Nanobody variants against a Chloroflexota carbon monoxide dehydrogenase

The target is carbon monoxide dehydrogenase from Chloroflexota, possibly a single domain of it: MKLNGAVNVSAPREEVWQLFMDPTQLCRVVPGCEQAQRVDDTHYEALLAVKIQFMTIRARAHGTLLEAREPDHLVAEMVGEPLAMAGAFRAHLVVDLIPISMTGGTEVRYTIELSMLGRLASLGEAIIRATANRLASQFAANVAQLFSAQAQEPGQR

The starting binder is a 120-residue nanobody: DVQLVESGGGLVQAGGSLRLSCAASGFTLSSYSVYWGRQAPGKGREWVSDISKGGDRTYYASSVKGRFTISRDNAKNTLYLQMNNLKPEDTALYYCVKLEFTRTSMTEVWGQGTQVTVSS

Co-folded model of the target and the binder:
């Protein structure tokens, strides 16, 4: 399953790049991320809690940074396993950060290739696609809000 | 070498019971995600039941809940499926499936399966 999308943020690419390179900050914008930490220069671990219809599925995920061309292009893969049920997911992520000359901001373009096995696959393509689209939209909104909230902090007037 | 060997299938009348076994070799069963699946004639594969690595949580497809019980014996490295009150629609080839992970991939390892046939 492939998903594409984009979101415009008001920060320059270099600032947005630091978000993607910091697992603690990235976890704040990834829907359902409860914990994330760097294992080494190219590997991450995360605990996720994702709502699918009426249930919350908790999973441990391992991320691998396959390519990082600061400040404008990264490729990552994530493989995850539910904690309490038999299942798996894999996501291949491509992100491009493109400057917006008119505003000085950044267009965040992404492509996600998603695969599932076991009980997760048994949910069916329609439910999985609807969930993935909702999570991508929420991620985009969270990223935009993070940069907007930073600009409005009381101590920065 | 990783292997999963299912047994315990057979012909049974509706309302009867069977206990399936999945003997695992080449890996420790409780360290991996393993589940029971089935494939009825002319149908796609269906997830049936799984048990958590710790053994404290079990899950069932709605079509079998209340009739089937999954369990695991770590000393024998064997997964079980107790099937009670069997119905003709339970007729299928039953598989034990192991999920394998690397940091960048996931795959399924399937057993050969054991046939369950429920006559009305």
């Amino acid at each position: 399953m492939k998903l594409n999308g984009a979101v415009n943020v008001s920060a320059p690419r270099e600032e947005v790049w630091q978000l993607f390179m910091d697992p603690t900050q990235l976890c704040r914008v990834v829907p359902g991320c409860e914990q994330a930490q760097r294992v080494d220069d190219t590997h991450y671990e995360a605990l996720l809690a994702v709502k699918i219809q009426f249930m919350t599925i908790r999973a441990r995920a391992h991320g691998t940074l396959l390519e990082a061309r600061e400040p404008d292009h990264l490729v990552a893969e994530m493989v995850g396993e539910p904690l309490a049920m038999a299942g798996a997911f894999r996501a291949h992520l491509v992100v491009d950060l493109i400057p917006i000359s008119m505003t000085g901001g950044t267009e965040v373009r992404y492509t996600i290739e998603l695969s599932m096995l076991g009980r997760l696959a048994s949910l069916g393509e329609a439910i999985i696609r609807a969930t993935a689209n909702r999570l991508a939209s929420q991620f985009a909104a969270n990223v935009a809000q993070l940069f907007s909230a930073q600009a409005q902090e009381p101590g920065q007037r | 070498d990783v292997q999963l060997v299912e047994s315990g299938g057979g012909l049974v009348q509706a309302g009867g019971s069977l206990r399936l076994s999945c003997a695992a070799s080449g890996f420790t069963l409780s360290s991996y995600s393993v589940y029971w699946g089935r494939q009825a004639p002319g149908k796609g594969r269906e997830w049936v039941s799984d048990i958590s690595k710790g053994g404290d949580r079990t899950y069932y497809a709605s079509s079998v809940k209340g009739r089937f019980t999954i369990s695991r014996d770590n000393a024998k490295n064997t997964l079980y499926l107790q099937m009670n009150n069997l119905k003709p629609e339970d007729t299928a080839l039953y598989y034990c499936v192991k999920l394998e992970f690397t940091r960048t991939s996931m795959t399924e390892v399937w057993g050969q399966g054991t046939q369950v046939t429920v006559s009305s």

Numbering runs sequentially along each chain and follows no antibody scheme. The site is mostly strand, taking in the target's His43, Thr64, Val79, Glu81, Gly87 to Arg90 and Ser115 to Leu117. Beside these lie a loop from Ala84 to Ala86 and, just past Gly118, a helix bearing Arg119 and Ser122. The nanobody's CDR3 covers the strands, CDR1 and CDR2 meet the loop and Glu81, and framework Trp47 rests against the helix. All structures and outcomes here come from prediction, and no affinity has been measured. Each swap is made on the best design at that point, called the template.

Trial 1 is Y35F, at a CDR1 tyrosine that lies against the target's Ala86 and Gly118. Predicted binding is sharply reduced, and no reliable pose emerges. Since only the hydroxyl is removed, it probably helps seat the ring or support nearby binder structure.

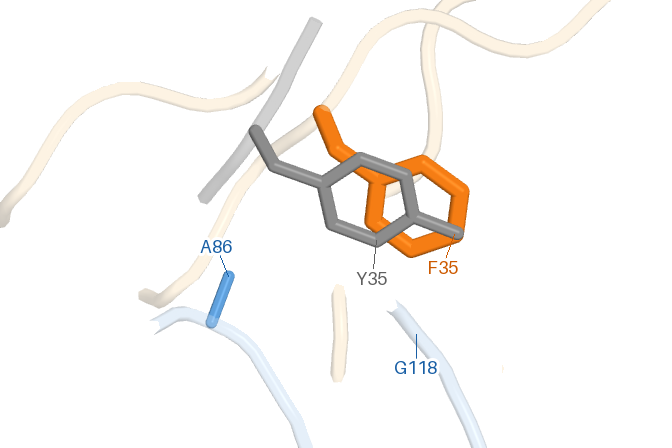
Y35F beside the target's Ala86 and Gly118, with the old side chain gray, the new one orange and target residues blue. Only one of the repeated predictions is pictured each time, with dashes for its possible hydrogen bonds; the text goes by what most predictions agree on, which may be fewer bonds.

In trial 2, T102M replaces a CDR3 threonine that only grazes the target's Val79. The modelled interaction gets weaker. The variant cannot be placed with confidence, and so faint an original contact does not explain why.

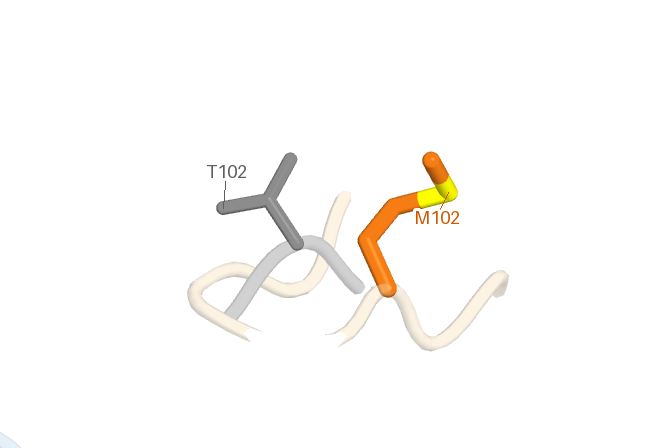
T102M, with no target residue near enough to draw.

Trial 3, S33K, changes a CDR1 serine that hydrogen-bonds to the target's Glu81 and touches Ala86. Computed binding goes down, leaving the pose uncertain. Lysine could in principle pair with the glutamate, but there may be too little room for it against the loop.

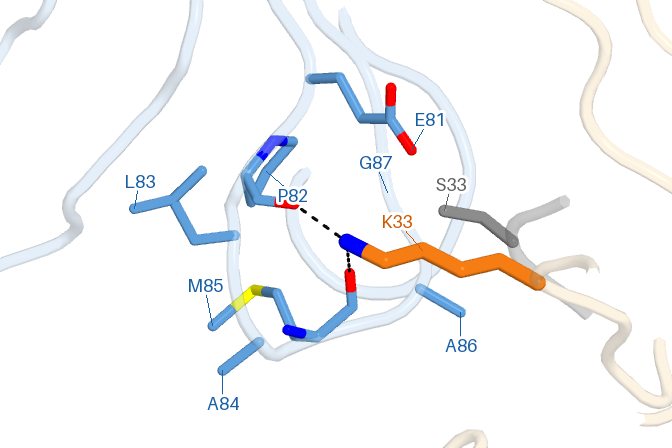
S33K alongside the target stretch from Glu81 to Gly87.

Trial 4 makes M106L in CDR3, where the methionine nestles against two target strands, at Ala88 to Arg90 and Ser115 to Leu117. The modelled interaction gets much weaker, with no trustworthy pose. Leucine is also hydrophobic, so shape is the likely problem: its shorter, forked side chain may not follow methionine's flexible path.

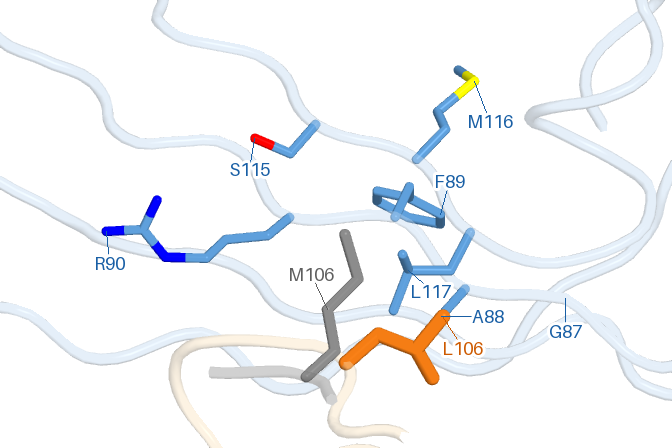
M106L overlaid on the template's pose, among target residues Gly87 to Arg90 and Ser115 to Leu117.

Trial 5 is T107S, at a CDR3 residue that brushes the target's Leu117. Predicted binding is improved, and this variant becomes the template. Serine touches Leu117 just as lightly, so the contacts offer no explanation; losing the methyl branch may let CDR3 settle more easily.

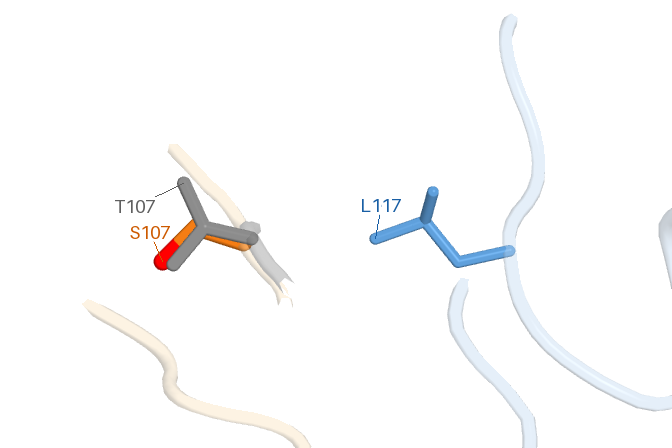
T107S next to the target's Leu117.

In trial 6, S107M lengthens that same side chain at the edge of the target's Leu117. Computed binding goes down, so Ser107 stays. Methionine still makes only a glancing contact, and its extra bulk apparently buys no useful packing.

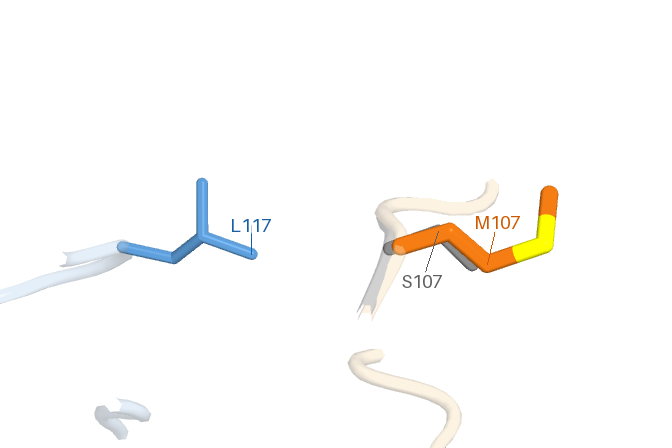
S107M next to the target's Leu117.

Trial 7, R57E, reverses the charge of a CDR2 residue in faint contact with the target's Ala84. The modelled interaction gets stronger, and Glu57 joins Ser107 in the template. The glutamate remains peripheral, but the binder's Asp50 now also rests against the target's Met85. CDR2 may sit more snugly on the loop, though Glu57 itself forms no salt bridge.

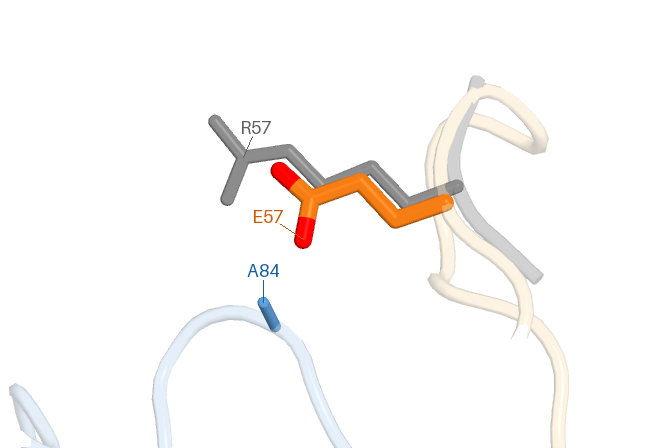
R57E near the target's Ala84.

Trial 8 is Y35L, putting an aliphatic side chain where the ring meets the target's Ala86 and Gly118. Computed binding drops steeply, and no dependable pose is found. Taken with Y35F, this suggests that hydrophobicity alone is insufficient and that the position needs the whole tyrosine.

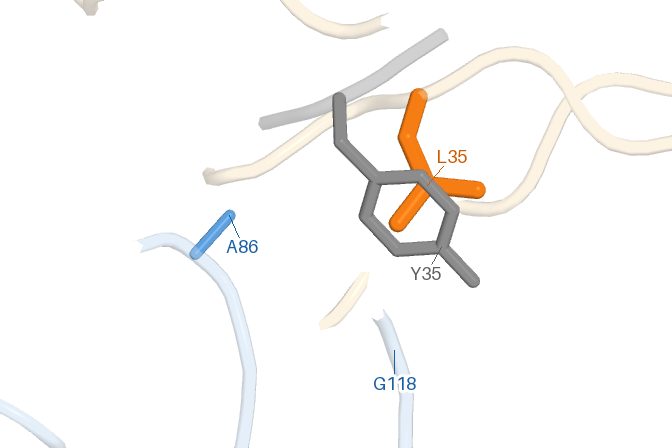
Y35L with the target's Ala86 and Gly118.

In trial 9, S105M enlarges a CDR3 serine that skims the target's Val79 and Arg90. Predicted binding is reduced. Methionine keeps only the light touch on Val79, while the binder's neighbouring Thr104 loses its packing against the target's Glu77. The larger residue probably nudges this part of CDR3 out of position.

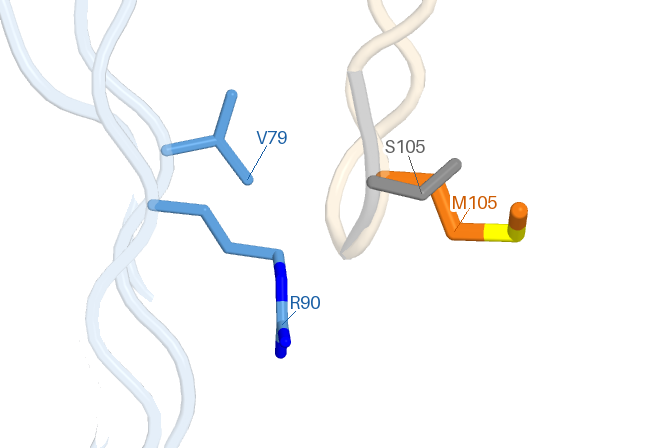
S105M near the target's Val79 and Arg90.

Trial 10 makes T104F. This CDR3 threonine sits against the target's Thr64 and Glu77, and its backbone hydrogen-bonds to Arg90. The modelled interaction gets far weaker, with no clear placement for the binder. A phenyl ring is plausibly too large and nonpolar for a spot where the backbone comes so close to polar target residues.

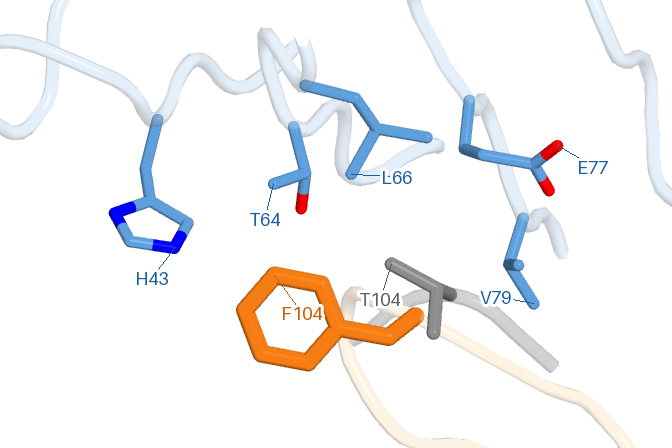
T104F overlaid on the template's pose, with the target's His43, Thr64, Leu66, Glu77 and Val79.

Trial 11, L99F, alters a CDR3 leucine that contacts the target's Gly87 and Leu117. Predicted binding is greatly reduced. The ring keeps those partners and also reaches Ala88 and Gly118, and other CDR3 residues gain packing too. However, the binder's Ser33 loses its hydrogen bond to Glu81, and its Asp50 loses both the Met85 contact and the hydrogen bond to the Ala86 backbone. The added bulk seems to lever CDR1 and CDR2 away from their partners.

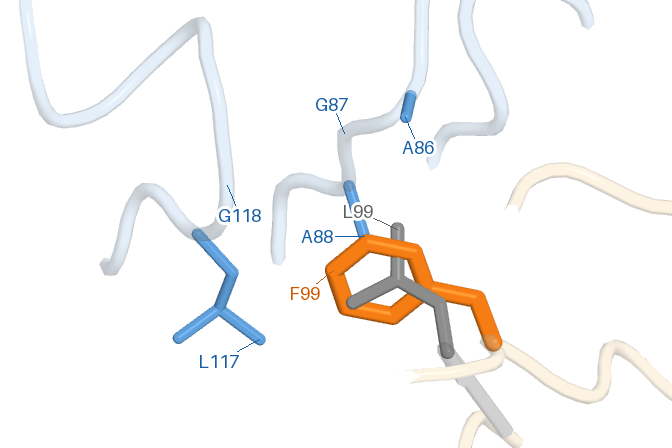
L99F among the target's Ala86, Gly87, Ala88, Leu117 and Gly118.

Trial 12 is S107P, at the serine lying lightly against the target's Leu117. Computed binding goes far down, and the pose is unreliable. Proline removes a backbone NH and restricts the chain immediately after the binder's Met106, so it may distort how that residue is presented.

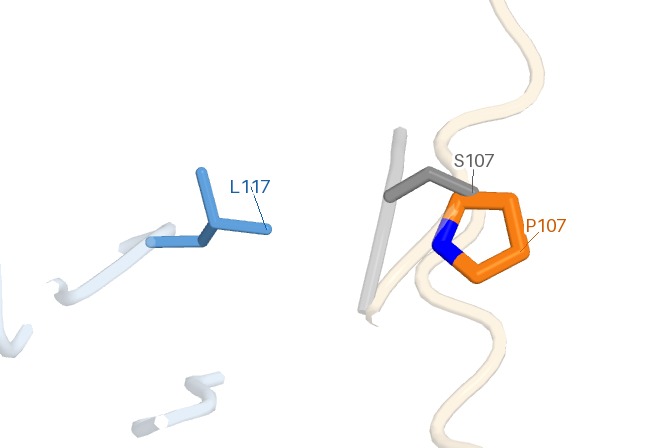
S107P overlaid on the template's pose, beside the target's Leu117.

In trial 13, S33G removes the CDR1 side chain that hydrogen-bonds to the target's Glu81 and leans on Ala86. The modelled interaction gets stronger, and Gly33 is carried into the template. Glycine scarcely reaches either residue, and the binder's Tyr59 loses a contact with the target's Arg119, but Leu99 in CDR3 now meets Ala86. Together with S33K, this suggests that room for the target loop matters more here than the serine's hydrogen bond.

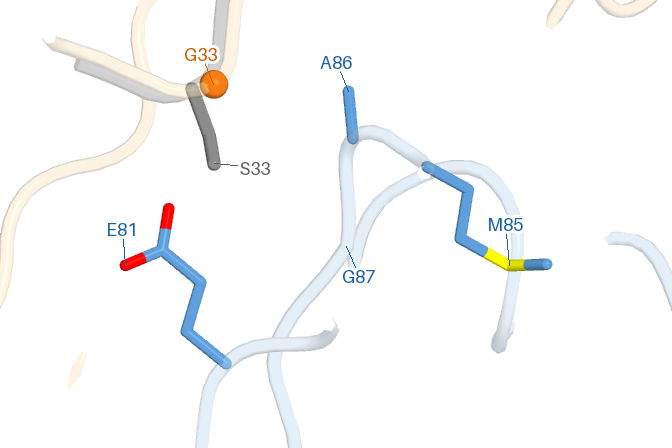
S33G with the target's Glu81, Met85, Ala86 and Gly87.

Trial 14 makes V34W, at a CDR1 valine in marginal contact with the target's Ala86. Predicted binding is much reduced. Tryptophan hardly touches Ala86 either, so its effect is probably indirect, through crowding within the nanobody. The binder's Asp50 gains a salt bridge to the target's Arg119 but loses its bond to the Ala86 backbone. Also in CDR2, Tyr59 trades packing on Ala84 for Arg119, and Lys53 loses its salt bridge to Glu81.

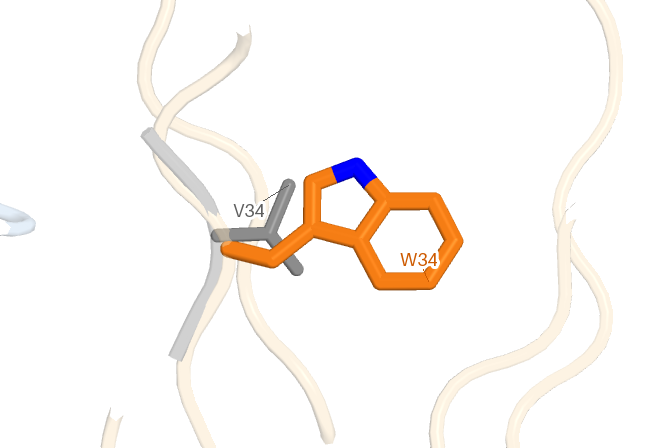
V34W, with no target residue near enough to draw.

Trial 15, S105I, puts a branched side chain on the CDR3 position bordering the target's Val79 and Arg90. Computed binding falls a long way. Isoleucine still only grazes both. The binder's Phe101 gains the target's Gly80 but loses Ala88, while its Thr104 loses Thr64 and its Met106 loses Met116. As with methionine, bulk here appears to unseat the neighbours, and branching near the backbone may aggravate that.

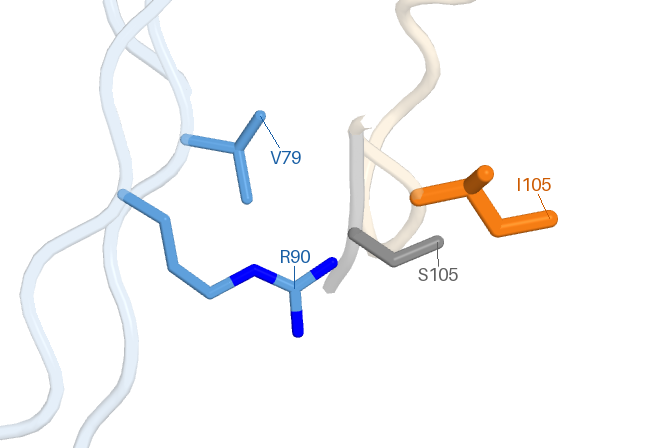
S105I near the target's Val79 and Arg90.

The best design overall is that of trial 13, S33G/R57E/T107S: DVQLVESGGGLVQAGGSLRLSCAASGFTLSSYGVYWGRQAPGKGREWVSDISKGGDETYYASSVKGRFTISRDNAKNTLYLQMNNLKPEDTALYYCVKLEFTRTSMSEVWGQGTQVTVSS

Its predicted binding is greatly improved over the start, and the modelled interface carries moderate confidence.

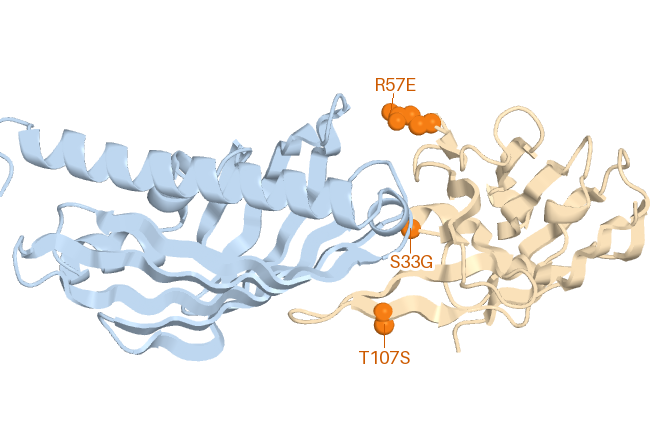
The whole final complex, with the target pale blue, the binder pale orange and side chains that differ from the start as orange spheres.

For this target, the predictions favor a CDR3 fitted closely to the strands, with leucine at binder position 99, a small polar threonine at 104 and a flexible methionine at 106. In CDR1 they favor a complete tyrosine at 35 and glycine at 33 against the target's Ala86. In CDR2, glutamate is preferred to arginine at 57, and it seems worth preserving the bond from Asp50 to the target's Ala86 backbone and the salt bridge from Lys53 to its Glu81. The binder's aromatic Trp47, Tyr59 and Phe101 also carry the interface, along with Ser52, Arg103 and Glu108, although none of these, nor Asp50 or Lys53, is tested by a swap.

Serine is the best residue tried at both 105 and 107, despite touching little. The predictions argue against proline or methionine at 107 and against added bulk at 33, 34, 99, 102, 104 or 105, even where that bulk brings new contacts.